# A nanobody against a heavy-metal-associated domain

The target is a heavy-metal-associated domain-containing protein from Actinomycetes.

Target sequence: MCASCETGSAQTASAASESRQFSVAGMSCQPCATKVDTAVRAVAGVTDVRVDLSAGRITVAGNADENQIRAAVTDAGYRITTP

Starting nanobody, numbered sequentially along the chain: EVQLVESGGGLVQPGGSLRLSCAASGFTFDDNNIIHWVRRAPGKGEELVARLILYNGATYYADSVKGRFTISADISKNTAYLQMNSLRVEDTAVYYCARDELVYEGGTLYASSYHWGQGTLVTVSS

Backbone model:
């Protein structure tokens, strides 16, 4: 981890109150994370996406329908596992 | 230095059309970029009008503008556009272009750094 880099988040903690977390099977690489991120971000109601590869989890902000998020992940070639 | 400069605003009658431009300098639009158009009407907060995800070409439009506005980008000119047709009085606002970049750090992919332009005024009035 780069000690000389700024490590702060650009987001405020209060913005995360509408966030939901989903576990996603099959994400093992950065291109996988980008594919999932952009697919989920295209769903109506999604305002932000964050992908944690090591945890196999995505965080989705906004009021998007869960079934649409699941469909987007499936269309990208991955699947949401039940939390 | 990273900059976004909006242009193309002006006065137009209801039913008219305008095309807004967002010229980028200090960076080149690429697949890691997400382009937004946001507007602020007098006395109201910000409204996300349109979003273009360059990685996969996906677009979003607010219900208030769906079918009338089209977001696009011309990478060779490093410029994004908002085509506004069938304009209504309620479309009067300052329109801002914004850009996010997808970054991967410490095992996490997230959208980082908003760069915003100064805005361009669109007035729809008879």
């Amino acid at each position: 981890m780069c000690a000389s880099c700024e490590t702060g988040s650009a987001q405020t903690a209060s913005a995360a109150s509408e966030s939901r977390q989903f576990s996603v099977a099959g994400m093992s690489c950065q291109p996988c994370a980008t594919k999932v991120d952009t697919a989920v971000r295209a769903v109506a109601g999604v305002t932000d996406v964050r992908v944690d590869l090591s945890a196999g989890r995505i965080t989705v902000a906004g009021n998007a329908d869960e079934n649409q998020i699941r469909a987007a992940v499936t269309d990208a070639g991955y699947r949401i596992t039940t939390p | 230095e990273v900059q976004l400069v909006e242009s193309g605003g002006g006065l137009v009658q209801p039913g008219g059309s305008l095309r807004l431009s967002c010229a980028a300098s200090g960076f080149t639009f690429d697949d890691n970029n997400i382009i937004h158009w946001v507007r602020r009407a007098p006395g109201k907060g910000e409204e996300l009008v349109a979003r273009l995800i360059l990685y996969n070409g996906a677009t979003y439009y607010a219900d208030s503008v769906k079918g009338r506005f089209t977001i696009s980008a011309d990478i060779s000119k490093n410029t994004a556009y908002l085509q506004m047709n069938s304009l209504r009085v309620e479309d009067t606002a300052v329109y801002y272009c914004a850009r996010d970049e997808l970054v991967y750090e410490g095992g996490t992919l997230y959208a980082s750094s908003y760069h915003w332009g100064q805005g361009t005024l669109v007035t729809v009035s008879s």

All structures and binding outcomes here are computed predictions, not experimental measurements.

## CDR3 and the target strand

How does G107D alter the interaction between binder and target?

The predicted interaction is diminished. In the parent, the best design so far, G107 of CDR3 forms a backbone-to-backbone hydrogen bond with target L53. With aspartate there, the binder cannot be placed reliably, perhaps because the new negative charge is unwelcome near target D52. The starting design remains the parent.

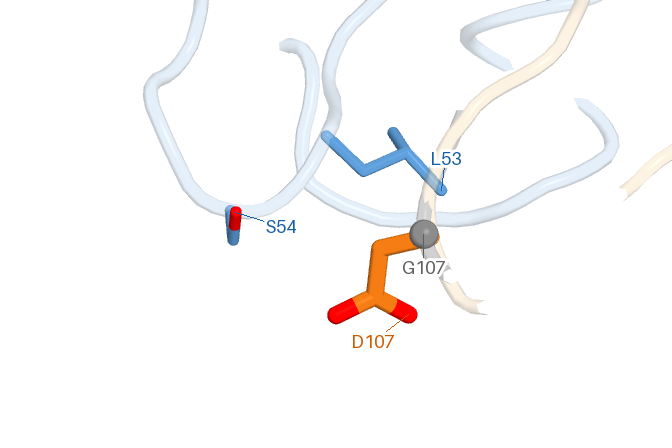
G107D beside target L53 and S54, with the old side chain in gray, the new in orange and target residues in blue. Dashes in these pictures mark polar contacts in a single prediction; a bond that most other predictions lack is treated as absent in the text.

Is there any binding benefit from Y104R/T108H/Y110W?

None; it is a large predicted liability. In the parent's CDR3, Y104 rests against target Q30 and L53, T108 grazes target R50, V51 and D52, and Y110 lies against target R50. The variant has no dependable pose, and the blame cannot be divided between the new charge and the two bulkier side chains.

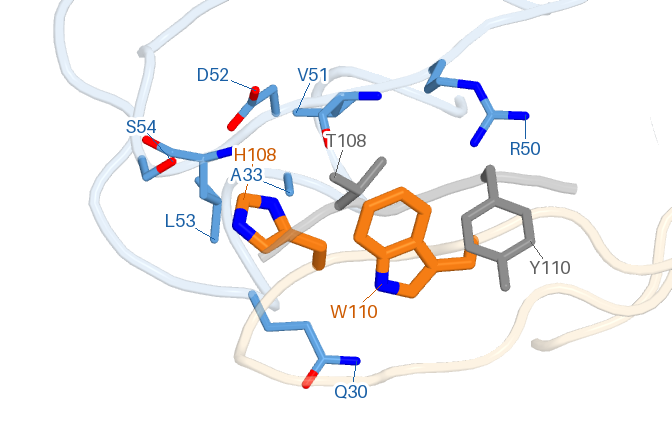
Y110W and T108H laid onto the parent's pose, with target residues including R50, V51 and D52.

## CDR2 and the target backbone

What is the impact of R51V on binding strength?

Predicted binding strength decreases sharply. Binder R51, in CDR2, donates hydrogen bonds to the backbone of target R41 and V46. Valine has neither the reach nor the side-chain donors to do this, which may be why no convincing complex emerges.

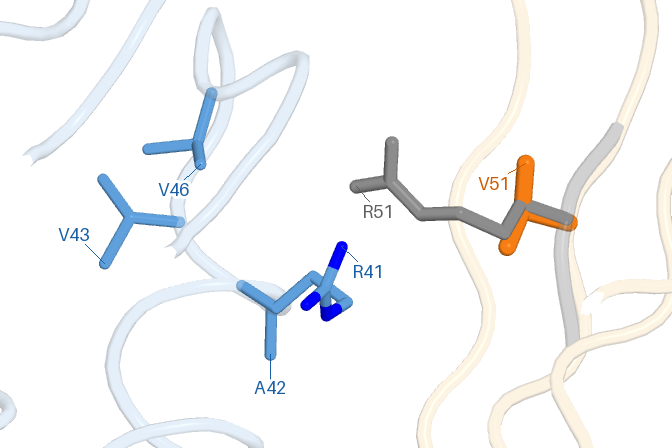
R51V laid onto the parent's pose, near target R41, A42, V43 and V46.

## The far end of CDR3

Does Y114K improve or worsen binding to the target?

It improves predicted binding, and the variant becomes the parent. Neither tyrosine nor lysine at this CDR3 position keeps a steady contact with the target. Elsewhere, binder L109 gains packing against target V51, so the effect may pass through the shape of the loop, but direct contacts do not explain it.

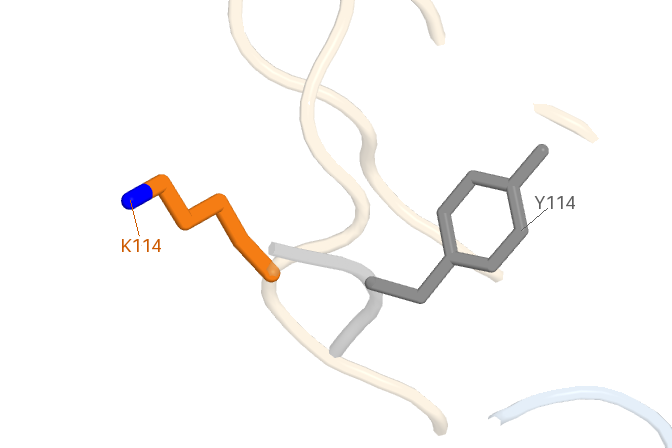
Y114K, with the old binder laid onto the new pose and no target residue close enough to draw.

Gain, loss or no change from A111I?

A large predicted loss. A111 in the binder's CDR3 only brushes target R41 and D48, and the isoleucine variant finds no reliable pose. A branched, greasy side chain may be too bulky beside these charged residues: a light contact need not mean spare room.

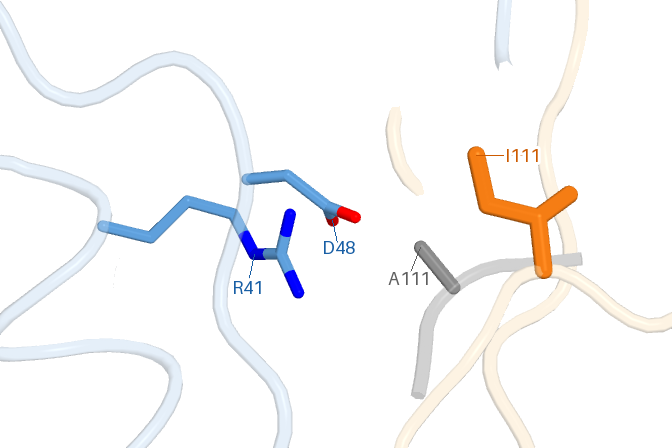
A111I laid onto the parent's pose, beside target R41 and D48.

## Across the target helix and strand

Is I53R/Y55F/Y110K a favourable change for binding?

No, it is predicted to be strongly unfavourable. In the parent's CDR2, I53 sits against target T38, R41 and A42, and Y55 against T34, K35 and T38 of the same helix. Binder Y110 meets target R50. The variant cannot be docked with confidence. Putting positive charges beside two target arginines is a plausible cause, though no mutation is tested alone.

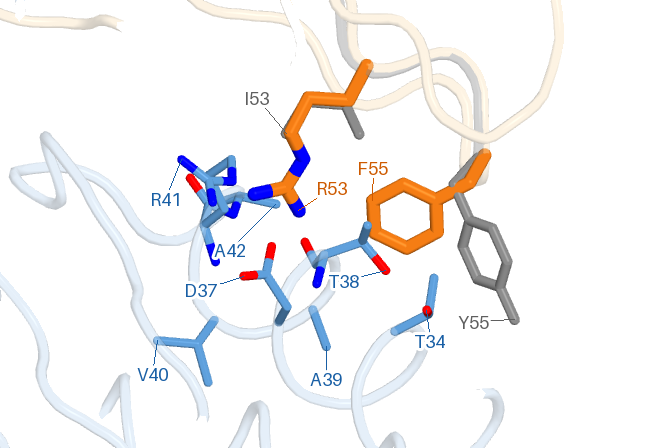
I53R and Y55F laid onto the parent's pose, with target residues including T34, T38, R41 and A42.

How does Y110D alter the interaction?

The modelled interaction is greatly diminished. The ring of binder Y110 lies against target R50, and although aspartate could in principle pair with that arginine, no trustworthy pose results. The short carboxylate may be a poor substitute for a broad ring, either against the target or within CDR3.

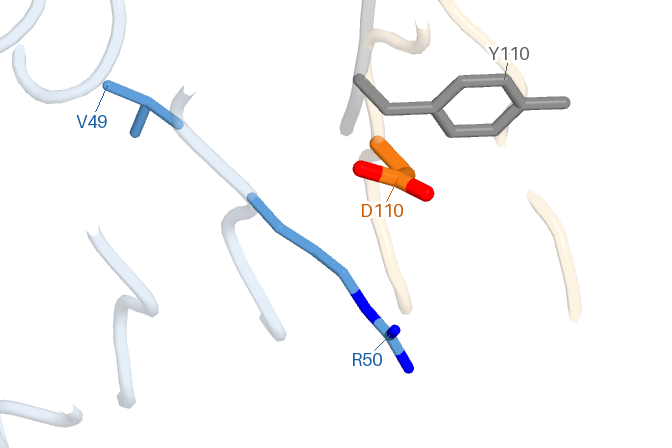
Y110D beside target V49 and R50.

## The flanks and middle of CDR3

Does D100E/E101R/K114Y bring any binding benefit?

None; the prediction makes it a serious liability. None of these CDR3 residues touches the target steadily in the parent, yet the variant loses its well-defined pose, so contacts do not explain the result. K114Y undoes an earlier gain, but this step cannot separate that reversal from the other two mutations.

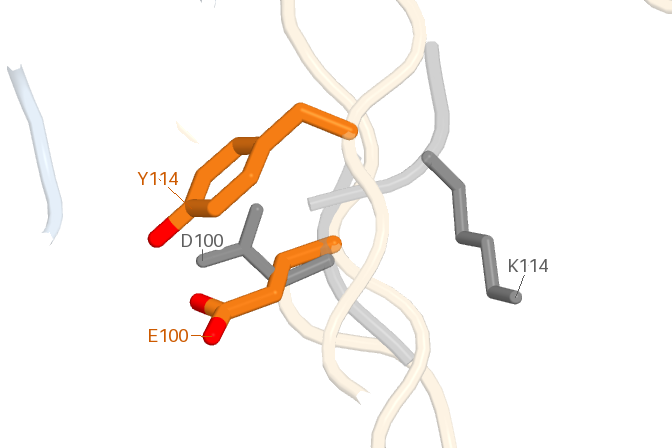
K114Y and D100E laid onto the parent's pose, with no target residue near enough to draw.

What impact does Y104F/G107N/T108I have on binding strength?

Computed binding strength increases, and all three mutations are carried forward. Binder F104 keeps the tyrosine's contacts with target Q30 and L53 and adds A33. Binder N107 retains the backbone hydrogen bond to target L53 and now also leans against that residue. Where binder T108 only skims the strand, I108 settles against target R50 and D52, while binder Y110 loses its contact with R50. Closer packing probably explains the gain, but no single mutation can take the credit.

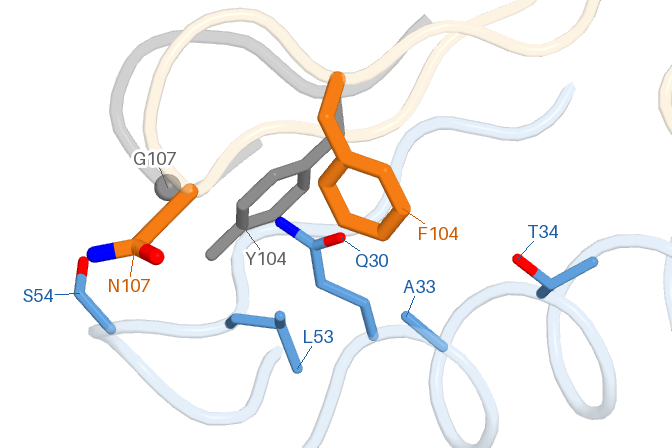
G107N and Y104F with target Q30, A33, T34, L53 and S54.

## Along the target helix

Does R51D improve or worsen binding?

It worsens predicted binding greatly. In this parent, binder R51 makes only glancing contact with target R41 and V46, yet the aspartate variant has no credible pose. Like valine, aspartate is short and cannot donate side-chain hydrogen bonds to backbone carbonyls, which suggests that arginine's reach or charge still matters.

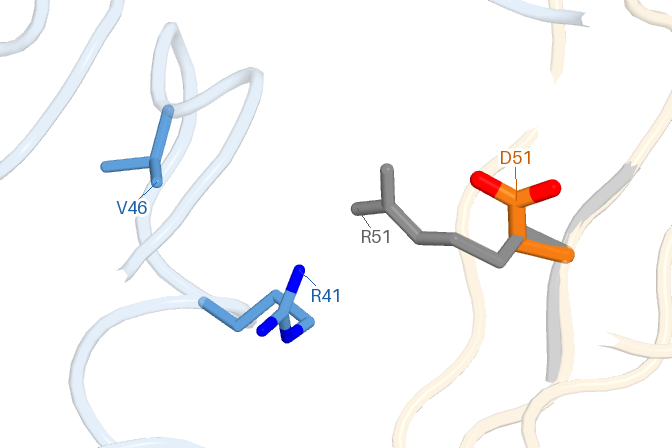
R51D laid onto the parent's pose, near target R41 and V46.

Is L109H a gain, a loss or no change?

Essentially no predicted change, so the parent keeps leucine. Binder L109, in CDR3, nestles against target A33, T34, D37 and V51 and shares a backbone hydrogen bond with V51. Histidine keeps that bond and the helix contacts, loses the packing against V51, and adds hydrogen bonds to T34 and D37. The polar gains seem to offset the lost packing.

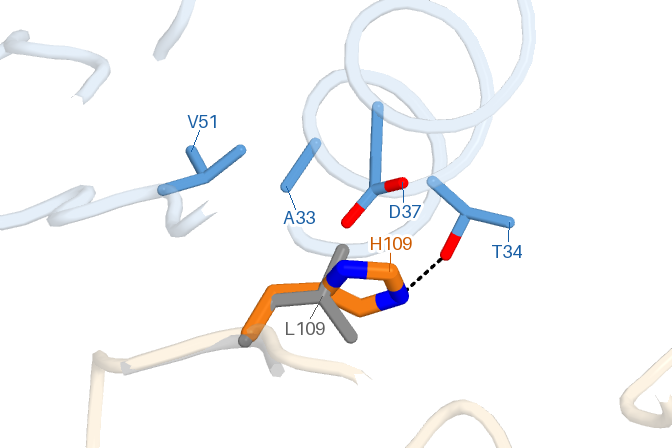
L109H among target A33, T34, D37 and V51.

Would I53E/L102Y/L109Q be favourable for binding?

No, it is computed to be highly unfavourable. In the parent, I53 covers target T38, R41 and A42, L102 lightly touches the same helix, and L109 bridges the target's helix and strand. The variant has no settled placement. Swapping three aliphatic side chains for more polar or larger ones probably disrupts the fit, though their separate effects are unknown.

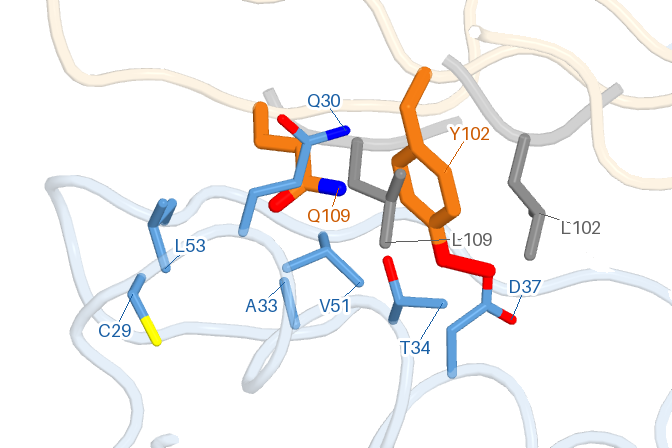
L109Q and L102Y with target residues including A33, T34, D37 and V51.

## CDR3 on and away from the strand

What does I108L do to the interaction?

It leaves the predicted interaction about the same, and I108 stays. Binder I108 contacts target R50 and D52, whereas leucine holds only D52. Binder Y110 regains its contact with target R50, so the two positions may compensate for each other.

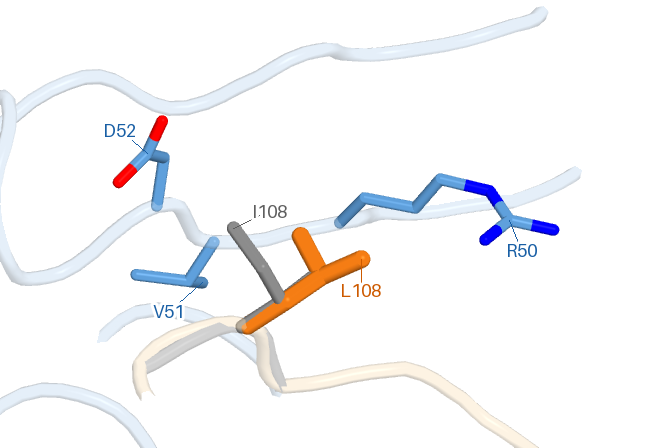
I108L beside target R50, V51 and D52.

Any binding benefit from E101R?

Yes, a predicted benefit, and this variant becomes the parent. Binder position 101 has no lasting target contact before or after, but its neighbour L102 now rests against target D37, which suggests an indirect effect on the loop. The same mutation is part of the unsuccessful D100E/E101R/K114Y step on an earlier parent, so a poor combination does not rule out each member.

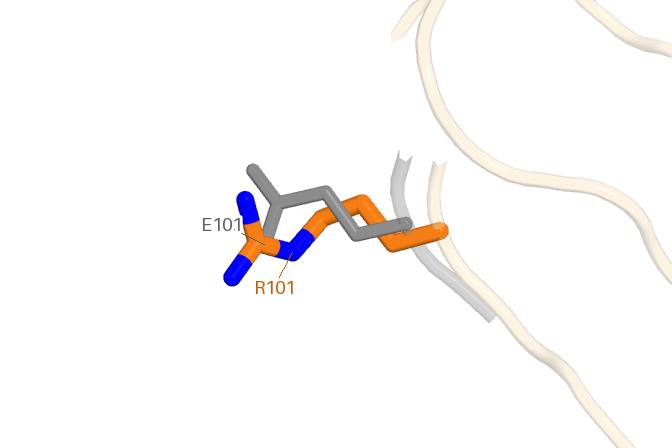
E101R, with no target residue close enough to be shown.

## CDR1 and CDR3 against the helix

How does I34E affect binding strength?

Expected binding strength falls steeply. Binder I34, in CDR1, lies against target R41. Glutamate might seem a natural partner for arginine, but the variant yields no reliable complex. The position probably depends on nonpolar packing, and partly burying a carboxylate can cost more than a salt bridge returns.

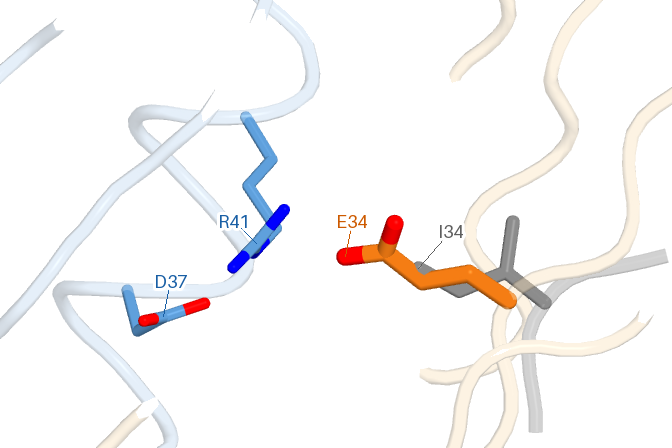
I34E near target D37 and R41.

Does F104A improve or worsen binding to the target?

It worsens predicted binding by a wide margin. In the current parent, F104 contacts target Q30 and A33, while alanine reaches only Q30. Binder L102 also loses its contact with target D37, and a new one between binder N107 and target S54 does not make up the difference. The ring seems both to cover the helix and to support the loop.

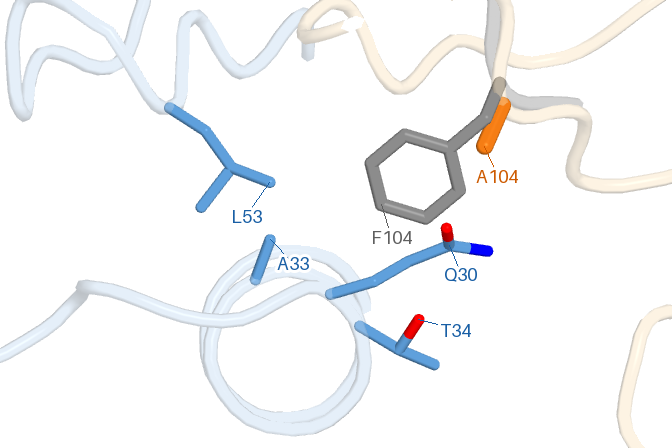
F104A with target Q30, A33, T34 and L53.

Gain, loss or no change from L109F?

A large computed loss. Phenylalanine keeps leucine's contacts with target A33, T34, D37 and V51, along with the backbone hydrogen bond. Elsewhere, however, binder L102 loses its packing against target D37, and binder N107 its packing against target L53. Since histidine is tolerated here, the larger phenyl ring may be just bulky enough to displace other parts of CDR3.

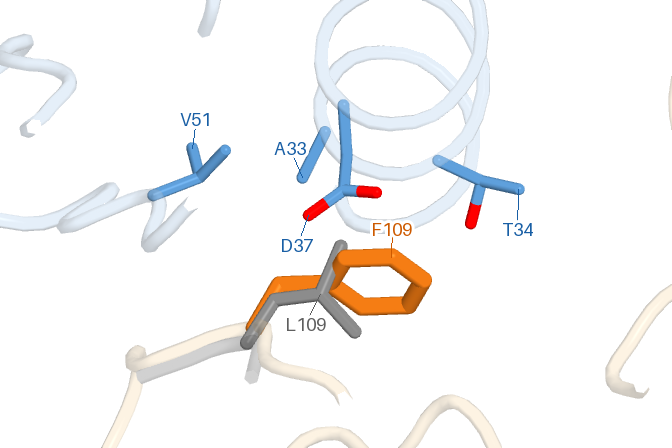
L109F among target A33, T34, D37 and V51.

## The base of CDR3

Is D100E a favourable change for binding?

It is predicted to be neutral, neither favourable nor harmful, and the parent keeps D100. Neither residue at this binder position holds a steady contact with the target. Keeping the charge while adding one methylene group apparently disturbs little.

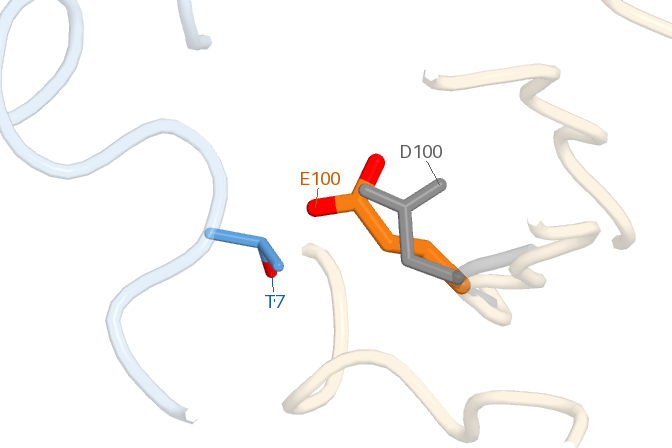
D100E with target T7.

## The whole interface

The best design overall carries E101R/Y104F/G107N/T108I/Y114K. It is predicted to bind far better than the starting nanobody, with moderate confidence in the modelled interface.

Final sequence: EVQLVESGGGLVQPGGSLRLSCAASGFTFDDNNIIHWVRRAPGKGEELVARLILYNGATYYADSVKGRFTISADISKNTAYLQMNSLRVEDTAVYYCARDRLVFEGNILYASSKHWGQGTLVTVSS

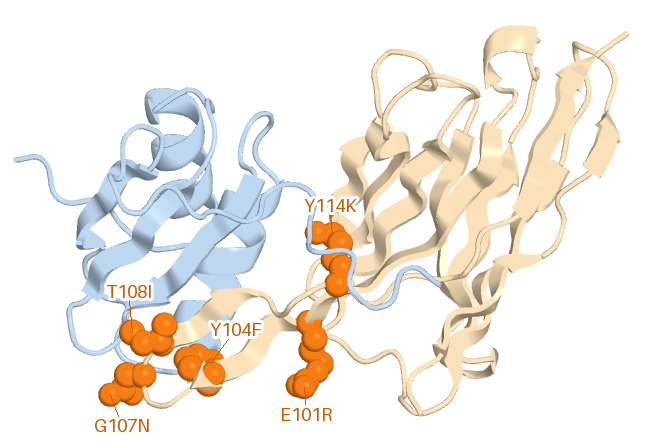
The whole final complex, with the target in pale blue, the binder in pale orange and side chains that differ from the start as orange spheres.

The predictions favour a CDR3 that makes backbone hydrogen bonds from positions 107 and 109 to target L53 and V51, with closely fitted side chains around them. Binder position 109 suits leucine or histidine, but not phenylalanine. Position 104 does much better with an aromatic ring against target Q30 and A33 than with alanine. Binder N107 and I108, which arrive together with F104, cover target R50, D52, L53 and S54, and leucine serves about equally at 108.

Along the target helix, the favoured design keeps nonpolar I34 and I53 against target R41, and Y55 against target T34, K35 and T38. Binder R51 and N56 form hydrogen bonds to the backbone of target R41 and T38, respectively. Away from direct contact, binder R101 and K114 each improve predicted binding, probably indirectly.

The predictions disfavour acidic residues at binder positions 34, 51, 107 and 110, even where a target arginine is close by. They also argue against shortening binder R51 or putting a bulky, branched side chain in place of binder A111.